# Shaping a nanobody around a helix lysine

A lysine reaches out from a helix in the middle of this binding site, with leucines and a valine on one side and an acidic loop and a strand on the other. It belongs to the target, a sequence from the PTS system ascorbate-specific transporter subunits IICB of Bacillaceae.

Target sequence: MKKVLVVCSGGLGTSLVLKLQVKQHFHEWELDDVIVEQSDVSAASFMKADLIIGAKQVVQHLQVKETEILGLSFIADRALVKESLENANTVKRWRERV

Starting nanobody: QVQLVESGGGLVQAGGSLRLSCAASGSTSSIDANGWYRQAPGKERELVAAINRSASEIYYADSVKGRFTISRDNAKNTVYLQMNSLKPEDTAVYYCAADSDRRNKLYWGQGTQVTVSS

A model of the two together, with the target as the first chain:
């Protein structure tokens, strides 16, 4: 199972744009078997995931075993989101096996 | 499971307005969020506006803030994009997207062409 958590600080869906962009990029890369879910920061430590992505100030202190964490300086920057995902070790491994 | 059909595109002069519609059918109760994307020739598809089911969260790209308005009519299972003060750089194919709690991939419509002449 391949799973990404999109993490926000308030649960208000400030990660709406990030979730939609992550799903867009994974579809474009033919990573159709990746589950993308929203979570708040307090729940993220209790959820199993391969990758956590969110605003840097939200995720910078998370430490979750066997989970790669991507902190973004600006979640609405489409190019930054794409670059961060492309450079993530988890995503590189998923793309090399396709 | 979910089908999306866009309408309302066309040719308009700069400064004009268009209203795009995205009618959803199928398992529409599973839709958590909708987005409008656009793609100009030679460019990547970009998210322009998004709205969640309750309309409590709305996003606009900086390039369209104050000019475009996303809204939804849950009774008709339809999402709208009101585009005002159109500019030639808004010329693109506009795609409706839906995010479902039952599927990992986004649902996409076929797209509708918007052309803004100067």
């Amino acid at each position: 199972m391949k799973k990404v958590l999109v993490v926000c600080s308030g649960g208000l869906g400030t990660s709406l744009v990030l979730k939609l962009q992550v799903k867009q990029h994974f579809h474009e890369w033919e990573l159709d078997d990746v589950i993308v879910e929203q979570s708040d920061v307090s729940a993220a430590s209790f959820m199993k995931a391969d990758l956590i992505i969110g605003a840097k100030q939200v995720v910078q202190h998370l430490q979750v075993k066997e989970t790669e964490i991507l902190g973004l300086s600006f979640i609405a920057d489409r190019a930054l989101v794409k670059e961060s995902l492309e450079n993530a070790n988890t995503v590189k491994r998923w793309r090399e096996r396709v | 499971q979910v089908q999306l059909v866009e309408s309302g595109g066309g040719l308009v002069q700069a400064g004009g307005s268009l209203r795009l519609s995205c009618a959803a059918s199928g398992s529409t109760s599973s839709i958590d969020a909708n987005g409008w994307y656009r793609q100009a020739p030679g460019k990547e598809r970009e998210l322009v506006a998004a709205i969640n089911r309750s309309a409590s969260e709305i996003y606009y790209a900086d390039s369209v803030k104050g000019r475009f308005t996303i809204s939804r009519d849950n009774a008709k299972n339809t999402v709208y994009l009101q585009m005002n003060s159109l500019k030639p750089e808004d010329t693109a194919v506009y795609y409706c997207a839906a995010d479902s709690d039952r599927r990992n991939k986004l649902y996409w419509g076929q797209g509708t062409q918007v052309t803004v002449s100067s």

All structures and outcomes here were predicted by a model, and none was measured. Residues are numbered sequentially along each chain, without an antibody numbering scheme.

At the start, the nanobody's CDR3 loop met that lysine, Lys23, while CDR2 lay against target Gly13, Leu16 and Val17. A script chose the replacements and made each design from the best one so far, called the template.

## 1. E57K

Reversing a CDR2 charge with E57K was predicted to be deleterious. Binder Glu57 had rested against target Gly13, and the lysine version could not be placed reliably. Gly13 lies just before the start of a helix, where positive charge is often unwelcome, which may explain the result.

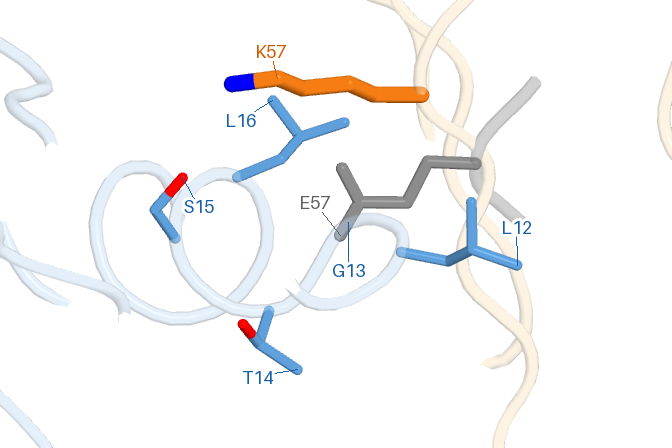
E57K near target Gly13, Ser15 and Leu16, with the old side chain gray, the new one orange and target residues blue. Only one of the repeated predictions is pictured each time, with dashes for its possible hydrogen bonds; the text goes by what most predictions agree on, which may be fewer bonds.

## 2. A55G/E57K/K105R

The calculation disfavored A55G/E57K/K105R. Binder Ala55 had made no lasting contact, while Glu57 had touched target Gly13 and Lys105 target Asp32. No dependable binding arrangement emerged, so the added replacements did not rescue E57K.

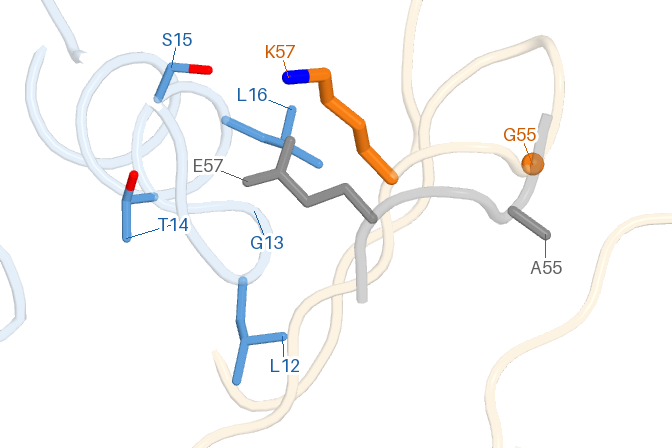
E57K and A55G beside the target stretch from Leu12 to Leu16.

## 3. N104D

With N104D in CDR3, predicted affinity decreased. Binder Asn104 had lain against target Val34 and Ile35, whereas the variant's position was uncertain. A negative charge probably sat poorly near these nonpolar residues and the target's Asp32 and Asp33.

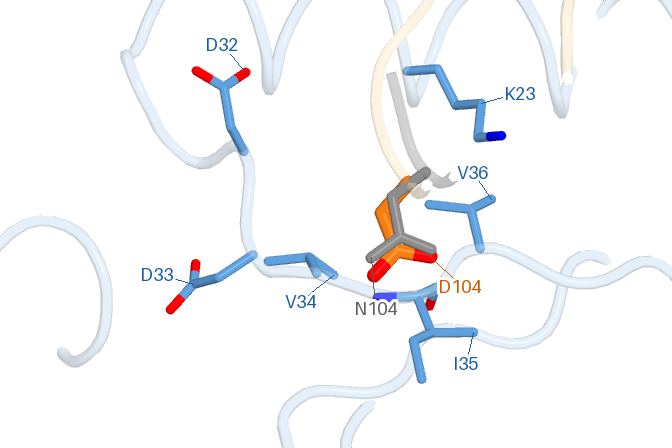
N104D with target Lys23, Asp32, Asp33, Val34 and Ile35.

## 4. N104V

N104V was predicted to bind far more tightly and became the template. Where the asparagine had touched target Val34 and Ile35, the valine nestled among Lys23, Phe26, His27 and Asp32. Aromatic rings and a lysine's hydrocarbon stem plausibly suit a compact nonpolar group.

Neighboring contacts changed too. Binder Arg102 gained a backbone-to-backbone hydrogen bond with target Val36 and a salt bridge to Glu37, and the backbone of binder Asp101 bonded to target Lys23. Binder Lys105 let go of target Asp32.

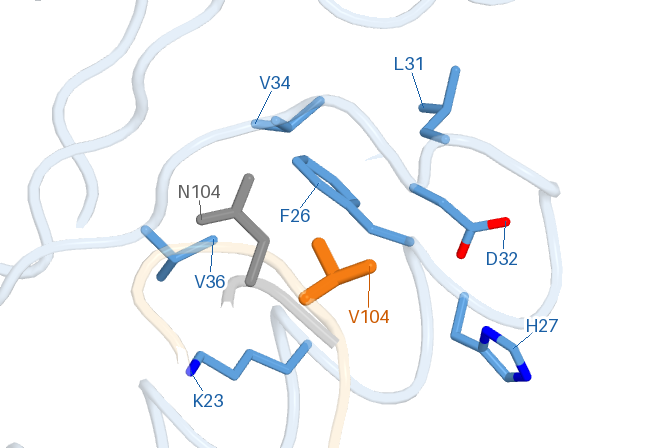
N104V among target Lys23, Phe26, His27 and Asp32.

## 5. R102H

R102H was predicted to bind more weakly than the new template. Histidine preserved the backbone bond to target Val36 but only leaned on Glu37, so losing the salt bridge was a likely cost. Binder Arg103 also lost contact with target Val34, as did binder Val104 with target Asp32.

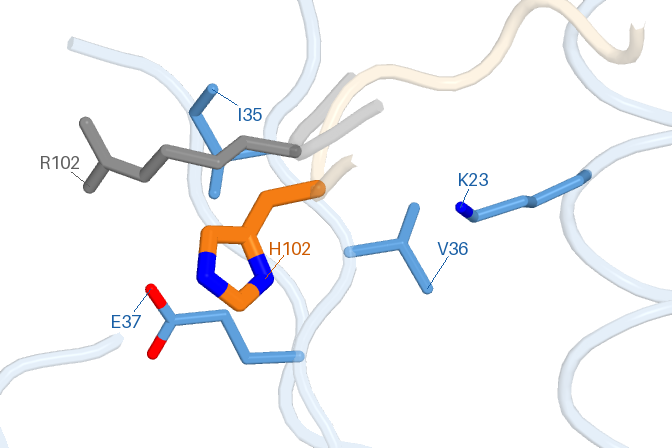
R102H beside target Ile35, Val36 and Glu37.

## 6. R103L/V104T/L106H

Predicted affinity decreased sharply with R103L/V104T/L106H. Binder Arg103 had formed a salt bridge with target Asp33 and covered Val34 and Ile35, while binder Leu106 had only grazed the helix. Threonine added a hydroxyl at the position facing target Phe26. The model settled on no clear complex, and the individual effects could not be separated.

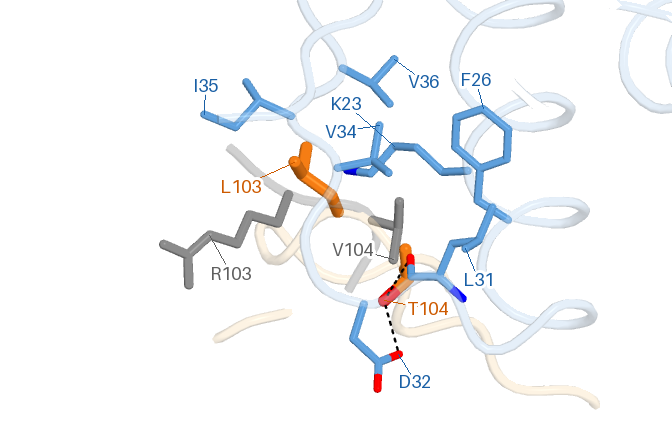
V104T and R103L with target Lys23, Phe26, Val34 and Ile35.

## 7. E57F/R103K/V104P

E57F/R103K/V104P was strongly disfavored by the calculation, with no trustworthy placement. In the template, binder Glu57 hydrogen-bonded to target Ser15 and the Leu16 backbone, which a phenylalanine side chain cannot do. Lysine kept the charge at 103, but proline at 104 may have distorted CDR3. Any of these could have contributed.

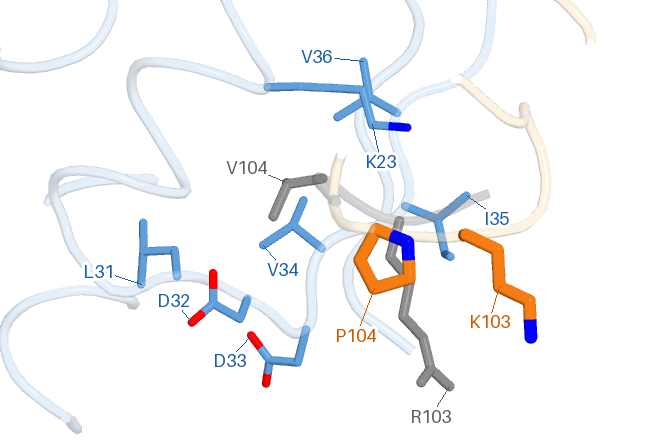
V104P and R103K near target Lys23 and Asp32 through Val36.

## 8. A50V/S56I/L106Q

A50V/S56I/L106Q was predicted to be highly deleterious. Binder Val50 reached target Leu20 as well as Leu16, binder Gln106 and Tyr37 gained hydrogen bonds to target Gln24, and position 56 lost a faint contact with target Leu12.

Elsewhere, binder Asp99 lost its salt bridge to target Lys19, Arg102 its backbone bond to target Val36, and Leu47 its contact with target Leu20. These losses may have outweighed the gains.

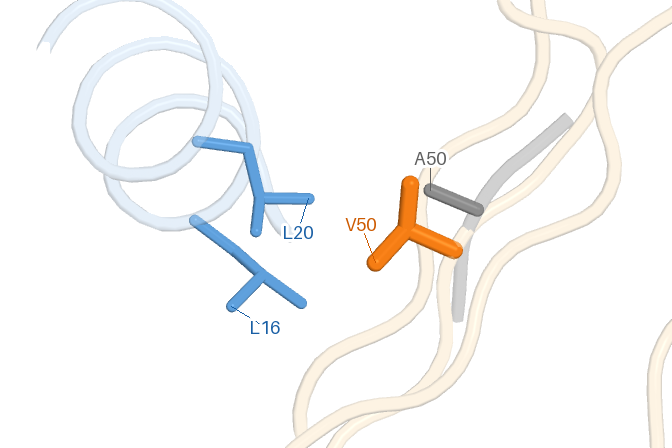
A50V facing target Leu16 and Leu20.

## 9. A50G

A50G was predicted to be neutral, and the template stayed. Binder Ala50 had rested on target Leu16, which glycine hardly reached. The alanine's methyl group apparently contributed little.

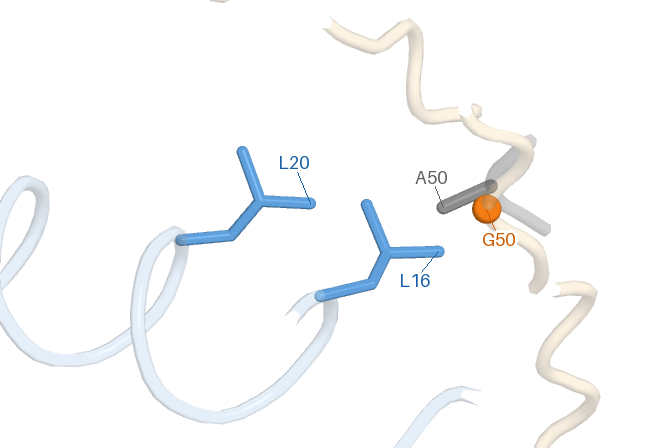
A50G facing target Leu16 and Leu20.

## 10. A50I

Predicted affinity increased with A50I, which was carried forward. Alanine had reached only target Leu16, but isoleucine spanned Leu16, Val17 and Leu20, probably burying more of this nonpolar helix face. Binder Tyr37 and Leu106 also gained contacts with target Gln24, although binder Leu47 left target Leu20 and binder Glu57 lost its bond to target Ser15.

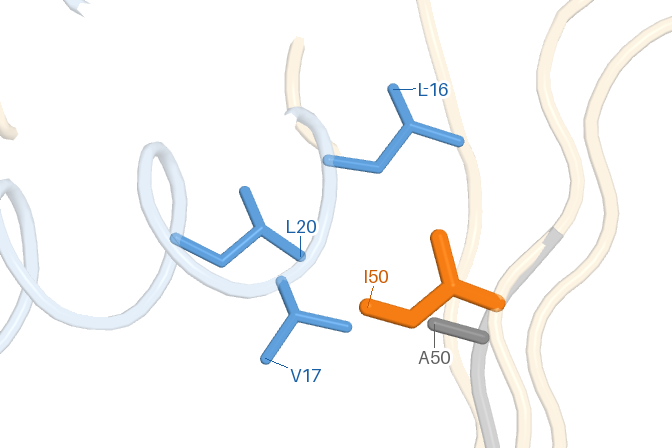
A50I facing target Leu16, Val17 and Leu20.

## 11. D99A

D99A was predicted to bind much more weakly. Binder Asp99 had formed salt bridges with target Lys19 and Lys23, and with alanine the model could not seat the nanobody with confidence. This suggests that the acid between those lysines was an anchor.

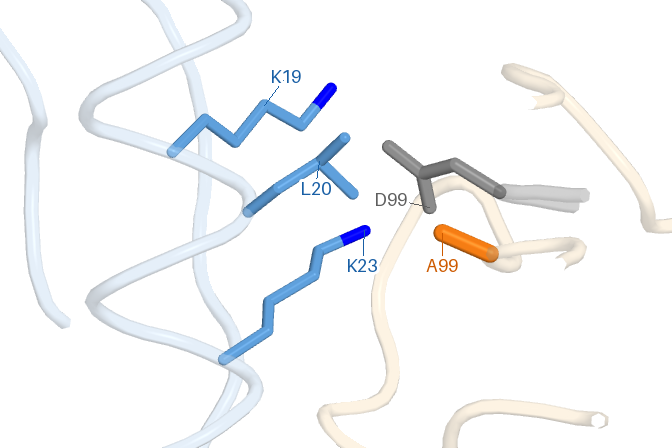
D99A with target Lys19, Leu20 and Lys23.

## 12. I51R/N52D/R102N

The calculation disfavored I51R/N52D/R102N. Binder positions 51 and 52 met target Leu16 much as before. Asn102 still touched target Ile35 but lacked arginine's links to Val36 and Glu37. That loss is a plausible cause, though it was not isolated and contacts along the helix also shifted.

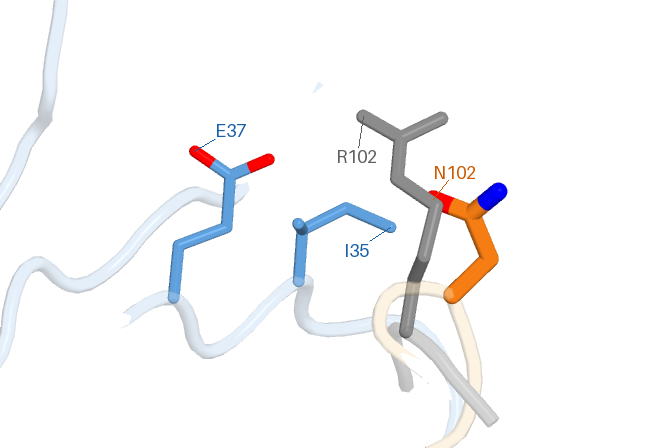
R102N beside target Ile35 and Glu37.

## 13. R103T

R103T brought a large decrease in predicted affinity and left the binding geometry unresolved. Binder Arg103 had lain across target Asp33 and Val34, with its backbone bonded to Lys23. A short, branched threonine may have been unable to cover that surface or support the loop's shape.

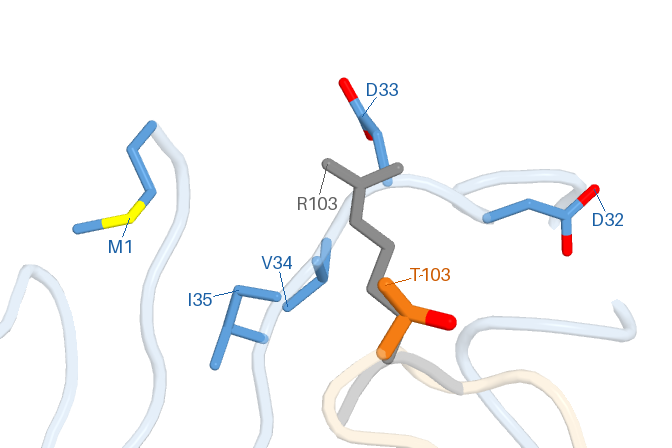
R103T near target Asp33, Val34 and Ile35.

## 14. V104N

Restoring the starting residue with V104N was predicted to be strongly deleterious. Valine had sat among target Lys23, Phe26, His27, Asp32 and Val34, and no reliable complex was found with asparagine. Its polar amide probably suited this partly nonpolar pocket poorly.

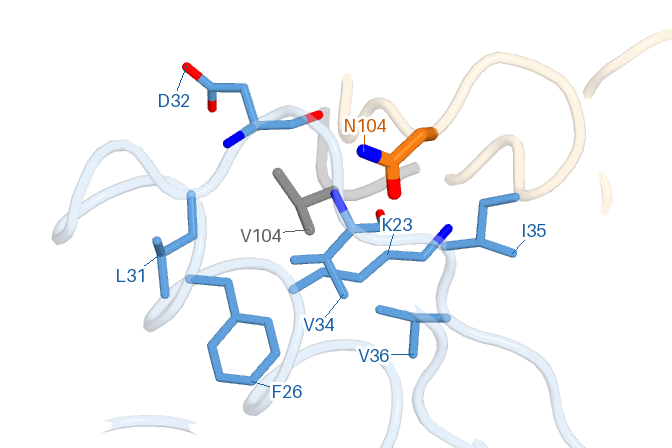
V104N laid onto the earlier design's pose, near target Lys23, Phe26 and Val34.

## 15. R102F

R102F was heavily disfavored by the calculation. Arginine had engaged target Ile35, Val36 and Glu37, while the variant had no well-defined placement. Like histidine and asparagine before it, phenylalanine lacks a long, positively charged arm, which appears to matter opposite Glu37.

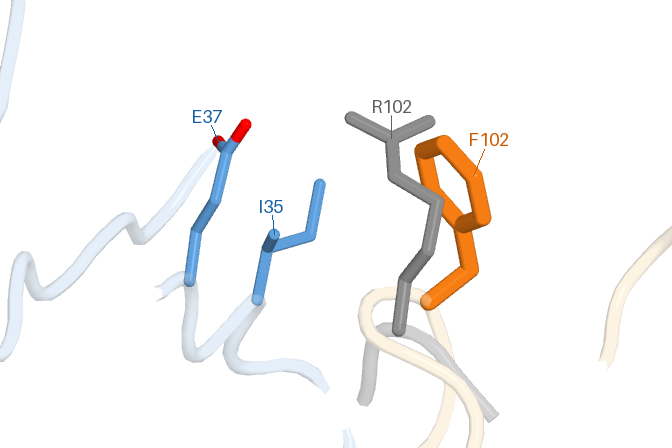
R102F beside target Ile35 and Glu37.

## 16. Y59F/D101S/R103Y

Y59F/D101S/R103Y was predicted to be beneficial and became the template. Binder Phe59 kept the contact with target Val17 and added Gly13. Binder Ser101 and Tyr103 retained the backbone bonds to target Lys23, and the tyrosine covered target Ile35 along with Asp33 and Val34. Broader packing may have helped, but no single replacement can take the credit.

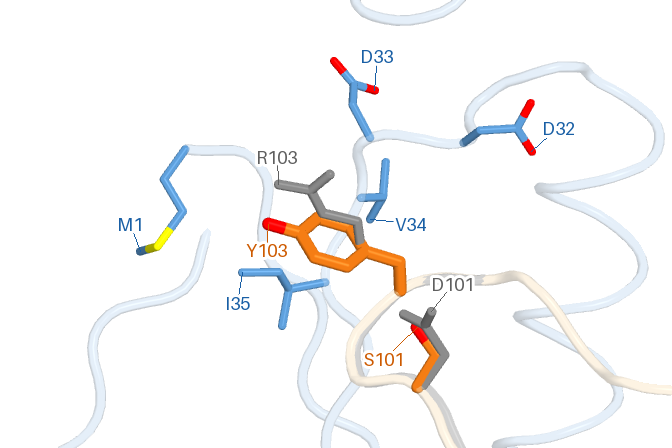
R103Y and D101S with target Asp33, Val34 and Ile35.

## 17. S101D/Y103D/V104N

S101D/Y103D/V104N was predicted to bind far more weakly. Binder Asp101 formed salt bridges with target Lys19 and Lys23, but Asp103 held none of the tyrosine's contacts. Binder Asn104 left the pocket to hydrogen-bond with the backbone of target Val34 and Val36, and binder Arg102 came away from target Ile35. The new polar links seemingly could not make up for the lost packing.

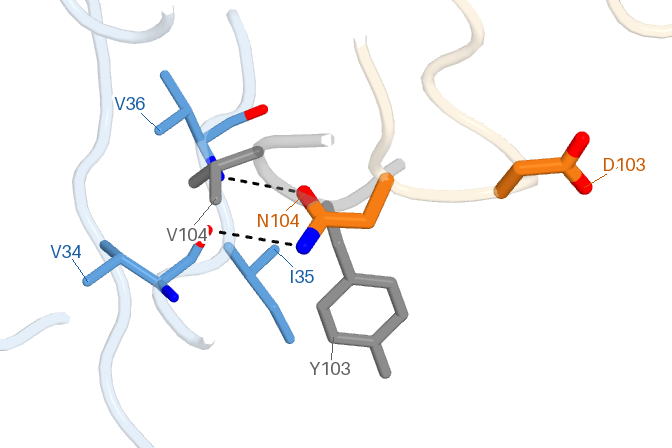
V104N and Y103D near target Val34, Ile35 and Val36, with the old binder laid onto the new pose.

## 18. D32T

D32T, in the binder's CDR1, left predicted affinity about the same and was not kept. Both side chains merely brushed target Lys19, consistent with a position on the rim of the interface.

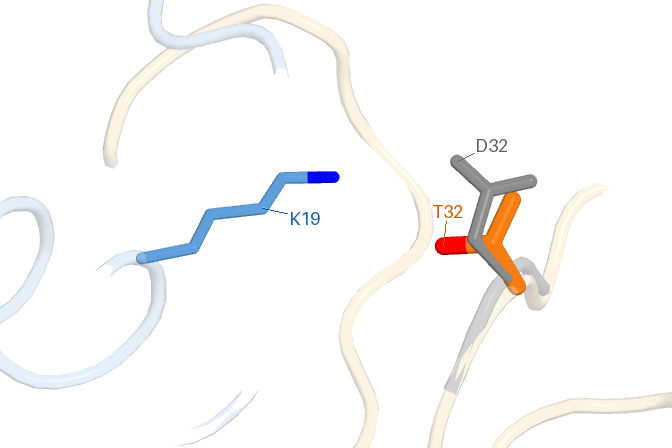
Binder D32T near target Lys19.

## 19. V104N

Made alone on the updated template, V104N sharply decreased predicted affinity. Valine had still occupied the pocket by target Phe26 and His27, and the asparagine variant again could not be positioned reliably. The replacements from design 16 had evidently not eased the dependence on this residue.

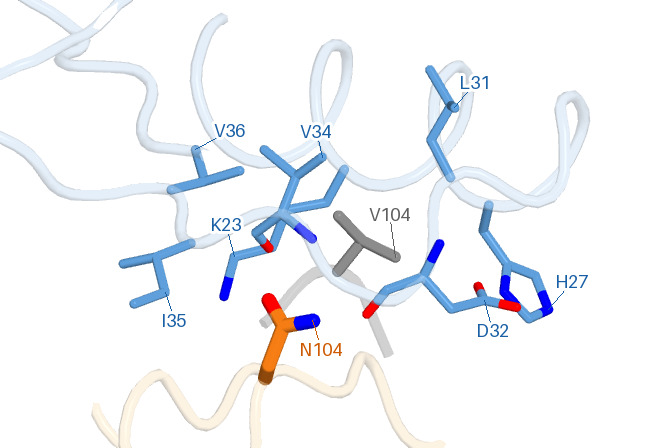
V104N laid onto the earlier design's pose, near target Lys23, His27 and Val34.

## The final design

Design 16 was the best overall. It carried A50I/Y59F/D101S/R103Y/N104V, had a confidently modelled interface, and was predicted to bind far more tightly than the start.

Final sequence: QVQLVESGGGLVQAGGSLRLSCAASGSTSSIDANGWYRQAPGKERELVAIINRSASEIFYADSVKGRFTISRDNAKNTVYLQMNSLKPEDTAVYYCAADSSRYVKLYWGQGTQVTVSS

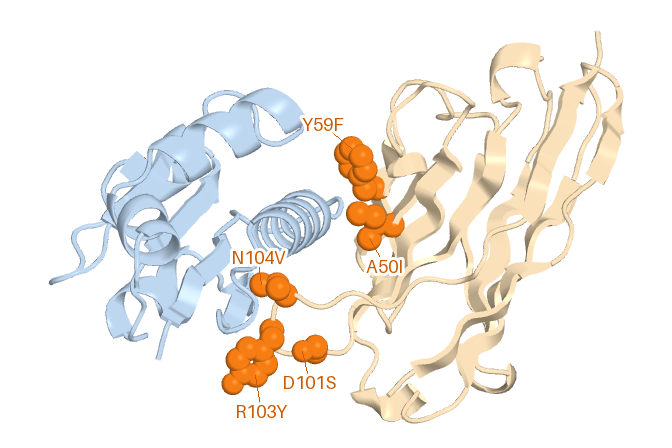
The final complex, with the target pale blue, the binder pale orange and side chains that differ from the start as orange spheres.

## What this target wants from a binder

The predictions favored a CDR3 gathered around target Lys23. The clearest preference was for compact, nonpolar valine at binder position 104, beside target Phe26 and His27. They also favored aspartate at 99 to pair with target Lys19 and Lys23, and arginine at 102 to reach target Glu37 while its backbone bonded to Val36. Position 103 did best with a large side chain, arginine or tyrosine, lying over target Asp33 and Val34. Position 101 bonded through its backbone and accepted aspartate or serine.

In CDR2, the calculation favored isoleucine at 50 against target Leu16, Val17 and Leu20, with an aromatic ring at 59 alongside.

The replacements it disfavored on their own were asparagine or aspartate at 104, alanine at 99, histidine or phenylalanine at 102, threonine at 103 and lysine at 57. Extra hydrogen bonds or salt bridges brought no net predicted gain when CDR3 gave up its hold on the pocket or the strand.